# Exploring a nanobody interface, swap by swap

A tyrosine flanked by prolines sits in a loop of our target, the oxidative damage protection protein from Pseudomonadota. The structures here are computed rather than measured, so read every effect on binding as a prediction.

Target: MHTKIMCQHLGSLQTRFDEPPYPGKIGKVVLQYISQEAWQLWLEEQTKLINENRLSPLEHDDRKQLEQKLIHYLGLAGYLDEIQQK

Starting nanobody: EVQLQASGGGLVQAGGSLRLSCAASRSLSSFYLAGWYRQAPGKQRELVASIAYNGYTRYPDSVKGRFAISRDNAENTVYLQMNSLKPEDTAVYYCNTEDEDEEEFWGQGTQVTVSS

Here is the predicted structure of the unmutated complex.
Amino acid sequence: MHTKIMCQHLGSLQTRFDEPPYPGKIGKVVLQYISQEAWQLWLEEQTKLINENRLSPLEHDDRKQLEQKLIHYLGLAGYLDEIQQK
Amino acid sequence: EVQLQASGGGLVQAGGSLRLSCAASRSLSSFYLAGWYRQAPGKQRELVASIAYNGYTRYPDSVKGRFAISRDNAENTVYLQMNSLKPEDTAVYYCNTEDEDEEEFWGQGTQVTVSS
């Protein structure tokens, strides 16, 4: 239906998601504020982080570390705080 | 709540291939991880493939290069392509998923039997 949103990471109209690309609260925030284009940039950055630091999104502690990097990279902390306080 | 339906098992000759399917009753976007495990009689259940939301996969050495996990969000299904099957791959295969709270959901098993 709708194909564009004002992407808060890229600062321009970009392609929206129809469904969250990530589970839980982070996914809800990404769906509302972040474009597919910005998410693809995060996935490329995540690959770099995984390779350089020998991390695995399949391991619990590494998953948490990568999740924090995701929040920082896309600037989601403020949006997540708003959801938690409500 | 979450139902996973595993299918595609059967009898196959050594060197053959099978593709297992795991259909989920809830959107795959709800899960951080999906995986396939197997259990042979008298042995512990072991991981044979897992895939994260971002497409990253992991395999134990025993199946690396022969098995491939994939997911299809449009079909809401996780697949395991098993190639170059060996008798030692004989087991009941189970799929599972894990959500953001690390809650696990398991499917019913599907039997894979590899004859020499």
């Amino acid at each position: 239906m709708h194909t564009k949103i004002m992407c808060q990471h890229l600062g321009s109209l970009q392609t929206r998601f129809d469904e969250p690309p990530y589970p839980g609260k982070i996914g809800k925030v990404v769906l509302q504020y972040i474009s597919q284009e910005a998410w693809q940039l995060w996935l490329e950055e995540q690959t770099k982080l995984i390779n350089e630091n020998r991390l695995s999104p399949l391991e619990h502690d590494d998953r948490k570390q990568l999740e924090q990097k995701l929040i920082h990279y896309l600037g989601l902390a403020g949006y997540l705080d708003e959801i938690q306080q409500k | 709540e979450v139902q996973l339906q595993a299918s595609g098992g059967g009898l196959v000759q050594a060197g053959g291939s099978l593709r297992l399917s795991c259909a989920a009753s809830r959107s795959l976007s709800s899960f951080y991880l999906a995986g396939w495990y197997r259990q042979a009689p008298g042995k512990q259940r072991e991981l044979v493939a897992s895939i994260a939301y971002n497409g990253y996969t992991r395999y134990p050495d025993s199946v690396k290069g022969r098995f491939a996990i994939s997911r299809d969000n449009a079909e809401n299904t996780v697949y395991l392509q098993m190639n170059s099957l060996k008798p030692e791959d004989t087991a009941v295969y189970y799929c599972n998923t894990e959500d953001e709270d690390e809650e696990e959901f398991w499917g019913q098993g599907t039997q894979v039997t590899v004859s020499s």

Numbering is sequential along each chain, not by an antibody scheme. All swaps are in the binder, whose binding loops are CDR1, CDR2 and CDR3.

## Glu102Gly

What happens when CDR3 loses this glutamate?

Prediction: Glu102Gly is expected to reduce affinity. Glu102 rests against target His60 and hydrogen-bonds to it. Glycine has no side chain to do either, and the mutant cannot be placed reliably.

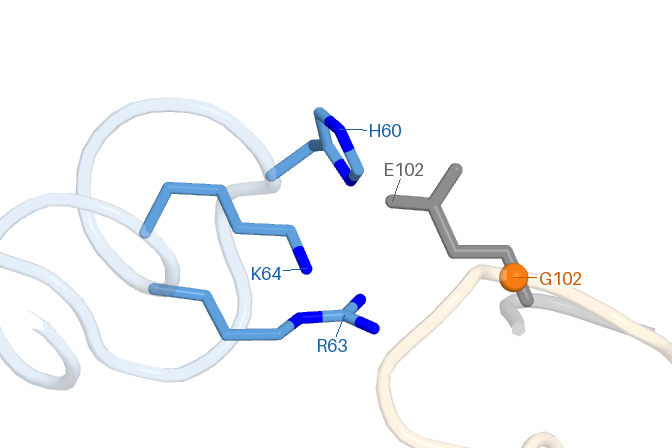
Glu102Gly, with the old side chain gray, the new residue orange, and target His60, Arg63 and Lys64 blue. Each close-up shows one of several predicted models, with close polar atoms joined by dashes; the text goes by what most predictions agree on, which may be fewer bonds.

## Arg58Met

Can methionine stand in for this CDR2 arginine?

Prediction: Reduced affinity is expected. Binder Arg58 lies against target Leu58 and forms a salt bridge with target Glu59. The mutant has no dependable pose, perhaps because methionine offers length without charge.

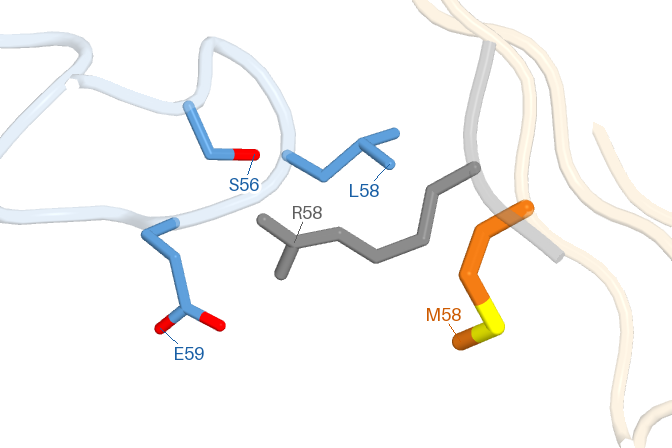
Arg58Met beside target Leu58 and Glu59.

## Arg58Asn

What about a polar asparagine there?

Prediction: This swap is also expected to reduce affinity. Its placement is uncertain, but short, neutral asparagine cannot reproduce the salt bridge to target Glu59. Polarity alone seems insufficient.

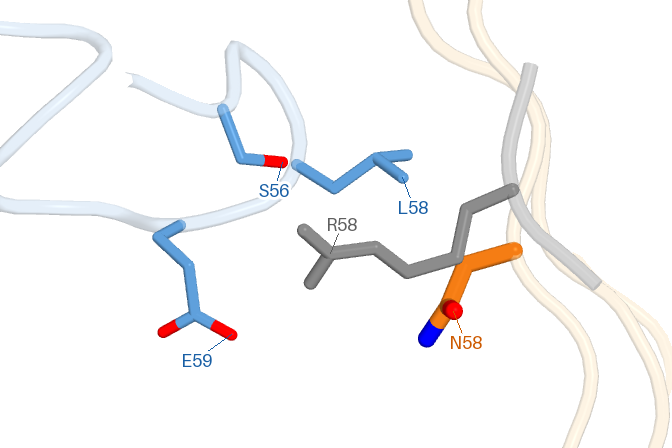
Arg58Asn beside target Leu58 and Glu59.

## Tyr53Glu

How does an acid fare in place of this CDR2 ring?

Prediction: Affinity is expected to fall. Tyr53 meets target Tyr22 and hydrogen-bonds to target Gln46. No convincing pose emerges with glutamate, whose charge may suit this largely nonpolar loop poorly.

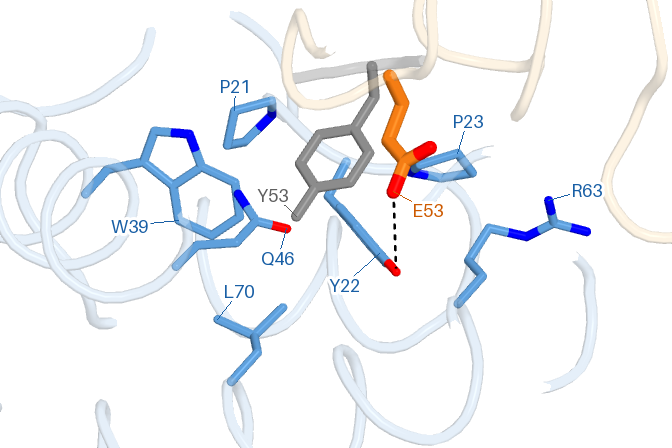
Tyr53Glu near target Tyr22, Pro23 and Gln46.

## Ala52Ser + Asn54Glu + Glu102Gly

What if two CDR2 swaps accompany Glu102Gly?

Prediction: Together they are expected to enhance affinity, and this mutant replaces the start as the running best. Asn54 only grazes the target, whereas Glu54 hydrogen-bonds to its Gln46. Binder Tyr53 gives up that partner, bonding instead to the target's Pro20 backbone and touching its Pro21 and Pro23.

Ser52 retains little of alanine's contact with target Pro57 and Leu58, and Gly102 loses the bond to target His60. Since Glu102Gly alone is unfavorable, the CDR2 pair probably contributes, though neither swap is isolated.

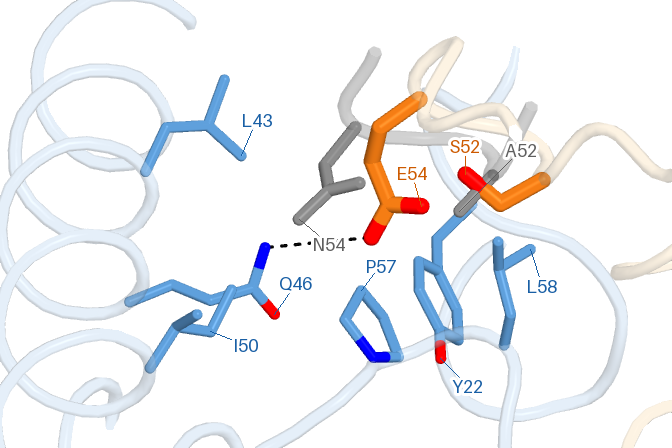
Asn54Glu and Ala52Ser near target Gln46, Pro57 and Leu58.

## Phe31Met

Does trading a CDR1 ring for a flexible chain matter?

Prediction: Affinity is expected to stay about the same. Both residues merely brush target Pro23, although binder Glu54 loses its hydrogen bond to target Gln46. The running best keeps Phe31.

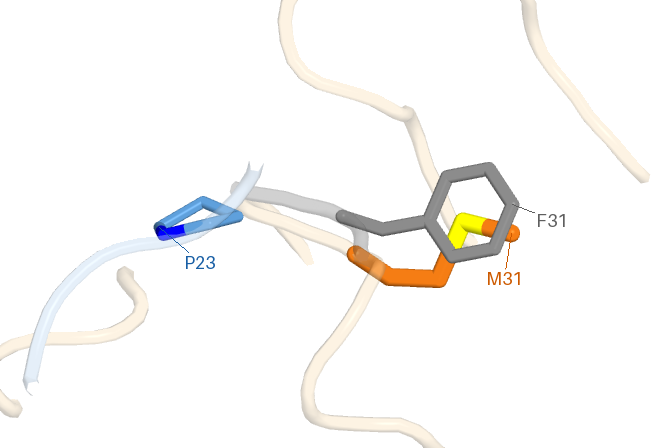
Phe31Met beside target Pro23.

## Tyr53Ile

How does a branched hydrocarbon do at position 53?

Prediction: Tyr53Ile is expected to enhance affinity and joins the running best. Isoleucine keeps contact with target Tyr22 and Pro23 while dropping target Pro21 and the Pro20 hydrogen bond. Binder Tyr32 trades packing against target Pro57 for a bond to its backbone, and binder Glu100 gains contact with target Pro23. Taken with Tyr53Glu, this suggests a preference for compact, nonpolar side chains.

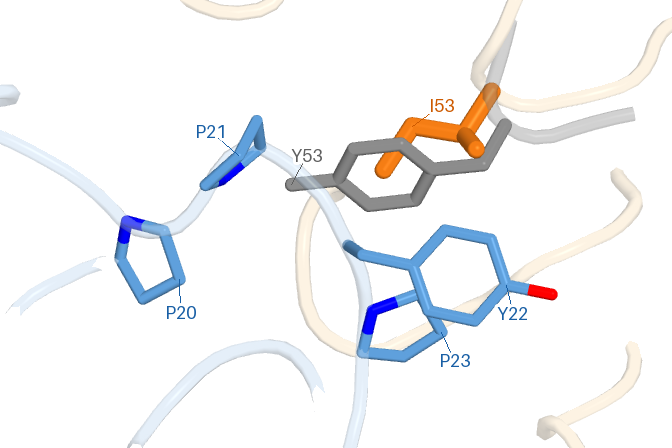
Tyr53Ile against target Pro20, Pro21, Tyr22 and Pro23.

## Asp101Gly

What does removing this CDR3 acid do?

Prediction: Little change in affinity is expected, and Asp101 stays. Aspartate has no consistent partner and glycine only skims target His60, which may explain the indifference. Binder Arg58 loses a hydrogen bond to target Ser56 at no evident cost.

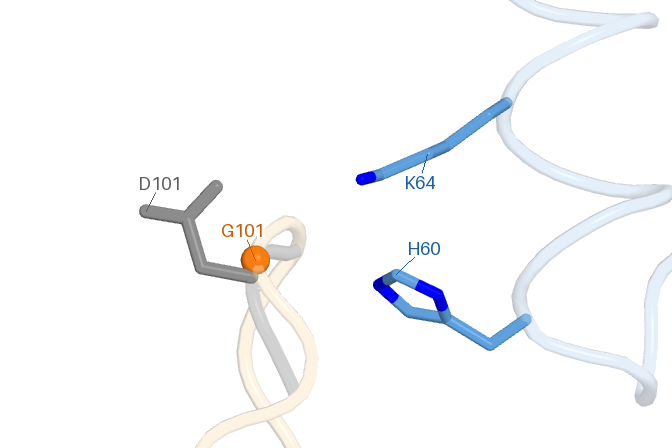
Asp101Gly near target His60 and Lys64.

## Glu54Gln

Suppose this CDR2 acid becomes an amide?

Prediction: The swap is expected to reduce affinity. In this model of the running best, Glu54 only grazes target Tyr22, Leu43 and Gln46, while glutamine leans on that leucine and hydrogen-bonds to Gln46. These contacts do not explain the result; losing the negative charge might.

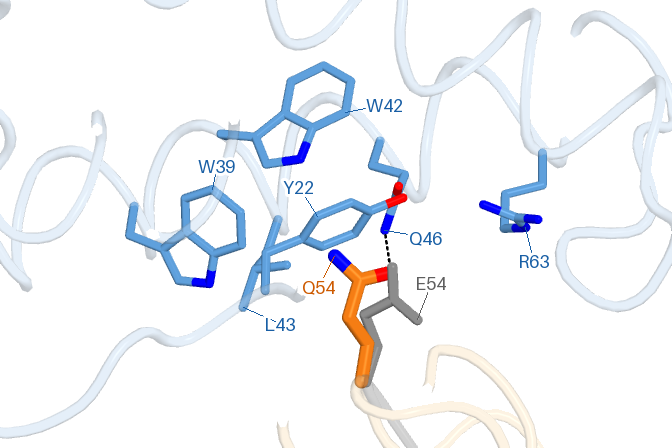
Glu54Gln among target Tyr22, Leu43, Gln46 and Arg63.

## Tyr32Trp + Glu100Tyr + Asp101Ser

What follows from enlarging a CDR1 ring while replacing two CDR3 acids?

Prediction: A large drop in affinity is expected. Tyr32 normally contacts target Tyr22, Arg63 and the Pro57 backbone. Glu100 touches target Pro23 and bonds through its own backbone to target Lys64, while Asp101 has no steady partner. The mutant finds no trustworthy pose. Crowding is plausible, but no single swap can be blamed.

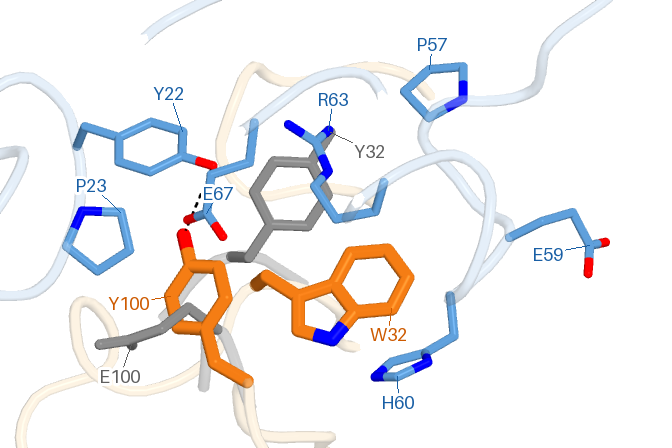
Tyr32Trp and Glu100Tyr near target Tyr22, Pro23, Pro57 and Arg63.

## Tyr56Phe

Does this CDR2 hydroxyl make a difference?

Prediction: Expected affinity is essentially unchanged, so Tyr56 remains. Both rings cover target Ile50 and Pro57, and phenylalanine also reaches target Gln46 and Leu58. The ring appears to do the work.

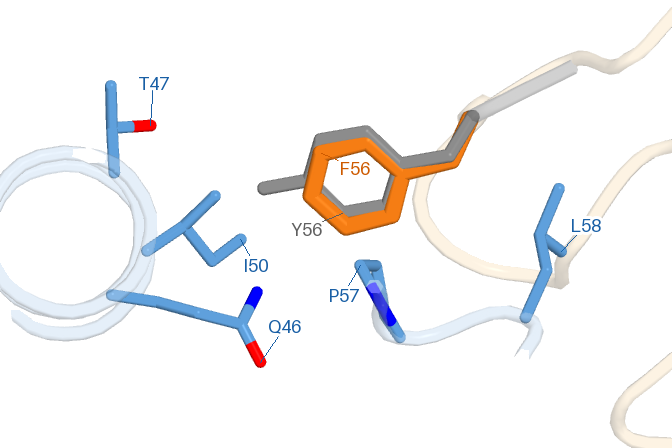
Tyr56Phe against target Gln46, Ile50, Pro57 and Leu58.

## Tyr32Leu

And if this CDR1 ring becomes leucine?

Prediction: Enhanced affinity is expected, and the running best takes up Leu32. It loses the hydrogen bond to target Pro57's backbone but keeps target Tyr22 and Arg63 and adds Pro23, which binder Ile53 releases. Binder Ser52 and Glu54 settle against target Leu58 and Gln46, respectively. A closer nonpolar fit may outweigh the lost bond.

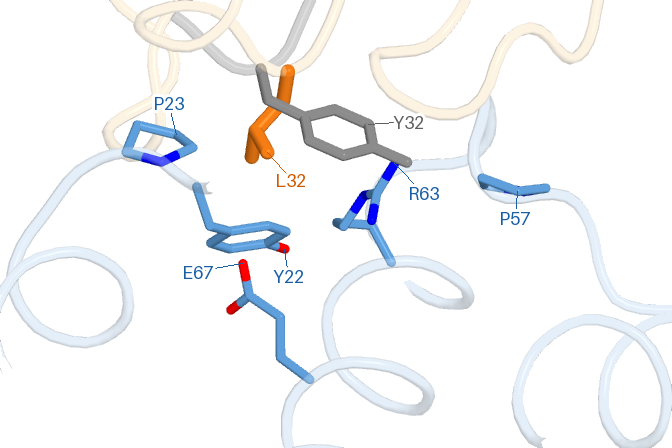
Tyr32Leu among target Tyr22, Pro23, Pro57 and Arg63.

## Phe31Ala + Ile51Tyr + Glu100Thr

How does one swap in each binding loop play out?

Prediction: The combination is expected to reduce affinity sharply. Phe31 and Ile51 lightly touch target Pro23 and Leu58, respectively, and Glu100 lies along target Pro23 and Gly24. With the mutant's placement unresolved, the cause is unclear. Position 51 usually faces into a nanobody's core, so tyrosine might distort CDR2.

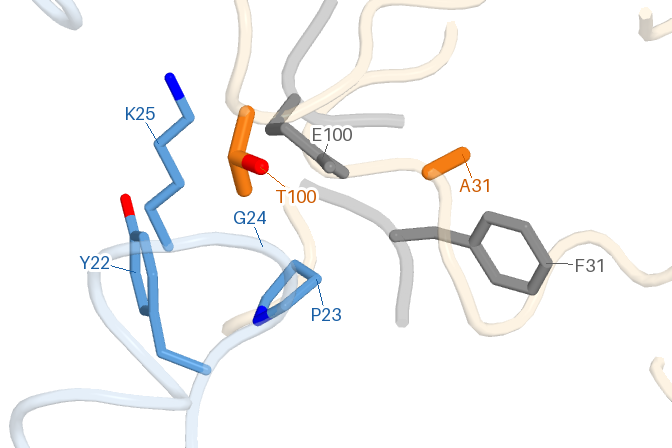
Glu100Thr and Phe31Ala near target Tyr22, Pro23 and Gly24.

## Arg58Pro

What does proline do at the end of CDR2?

Prediction: Affinity is expected to fall steeply. No reliable pose replaces arginine's contacts with target Leu58 and Glu59. Like methionine and asparagine, proline removes the charge, and it may also strain the backbone.

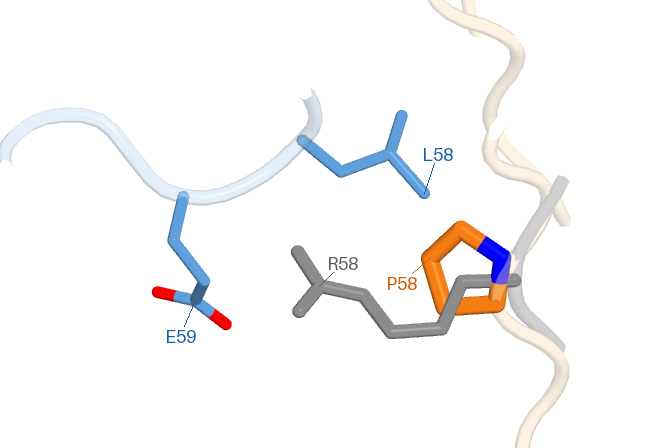
Arg58Pro, laid onto the earlier design's pose, beside target Leu58 and Glu59.

## Ser52Asp

How is a charge received at this CDR2 position?

Prediction: Ser52Asp is expected to reduce affinity greatly. Serine nestles against target Leu58. The mutant's pose is uncertain, but burying an acid beside leucine would probably be costly.

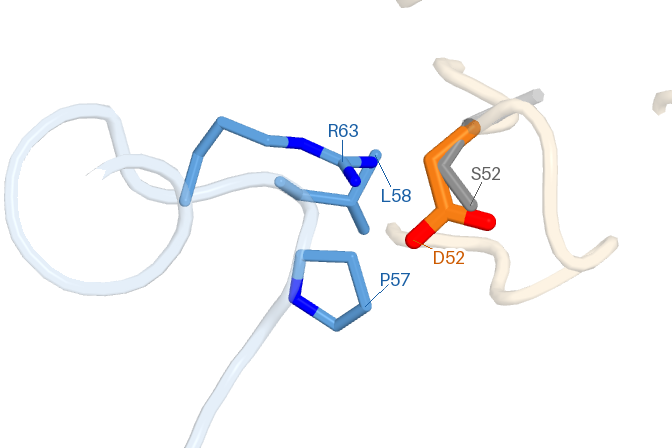
Ser52Asp, laid onto the earlier design's pose, near target Pro57, Leu58 and Arg63.

## Ser29Asp

What about aspartate in CDR1?

Prediction: Lower affinity is expected. Serine skims the target loop from Pro20 to Pro23. Aspartate presses on target Pro21, while binder Ile53 loses target Tyr22, possibly a more valuable contact.

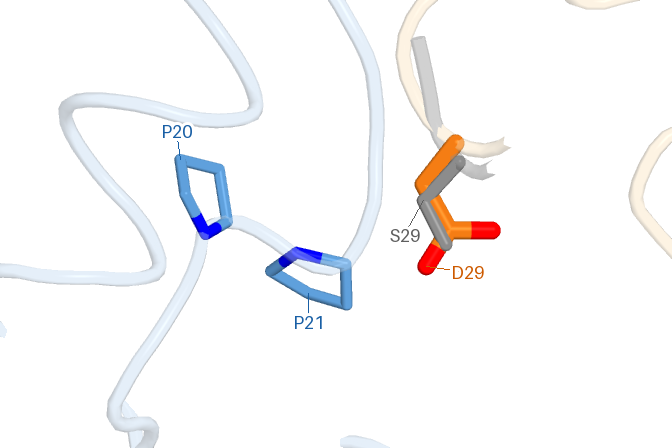
Ser29Asp beside target Pro20 and Pro21.

## Glu54Trp

What does a broad aromatic ring do at position 54?

Prediction: It is expected to reduce affinity substantially. Glu54 now touches target Pro57, hydrogen-bonds to target Gln46 and forms a salt bridge with target Arg63. Tryptophan spreads across target Tyr22, Leu43, Gln46 and Pro57 without those polar bonds. Binder Glu98 picks up target Arg63, but binder Ser52 and Ile53 lose their packing. As with glutamine, lost charge may matter, here compounded by bulk.

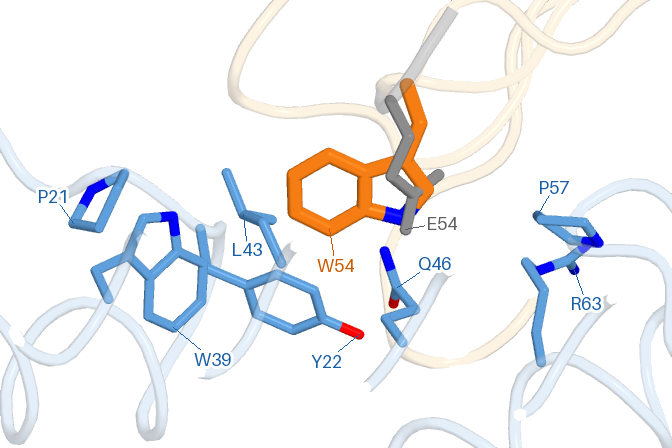
Glu54Trp among target Tyr22, Leu43, Gln46, Pro57 and Arg63.

## Tyr32Leu + Ala52Ser + Tyr53Ile + Asn54Glu + Glu102Gly

These swaps make up the overall best design. Its predicted affinity is far better than the start's, with moderate confidence in the modeled interface.

Final sequence: EVQLQASGGGLVQAGGSLRLSCAASRSLSSFLLAGWYRQAPGKQRELVASISIEGYTRYPDSVKGRFAISRDNAENTVYLQMNSLKPEDTAVYYCNTEDEDGEEFWGQGTQVTVSS

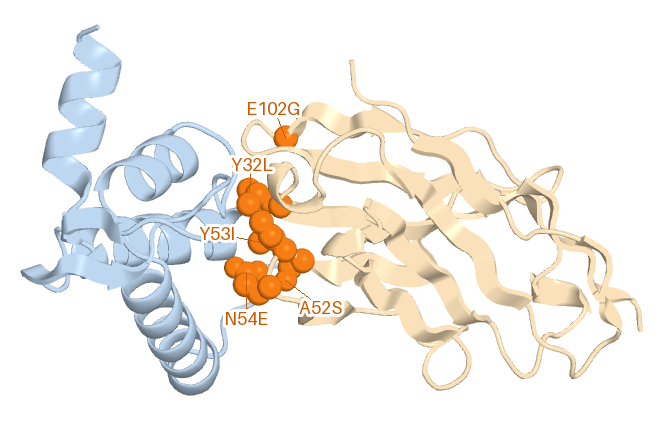
The final complex, with the target pale blue, the binder pale orange and changed side chains as orange spheres.

## What this target wants

The predictions favor medium-sized hydrocarbons against the target's Tyr22 and Pro23 loop, supplied by binder Leu32 and Ile53. They also favor complementary charges: binder Glu54 by target Gln46 and Arg63, and binder Arg58 by target Glu59.

Target Leu58 is covered by binder Leu33, Arg58 and a small, neutral residue at 52. Either tyrosine or phenylalanine at binder position 56 suits target Ile50 and Pro57. Binder Glu100 borders target Pro23 and Gly24, though it is never tested alone.

The models disfavor acids at binder positions 29, 52 and 53, losing the charge at 54 or 58, and, less certainly, extra bulk at 32, 51 or 100. They appear to reward fit and matched charge more than added contact.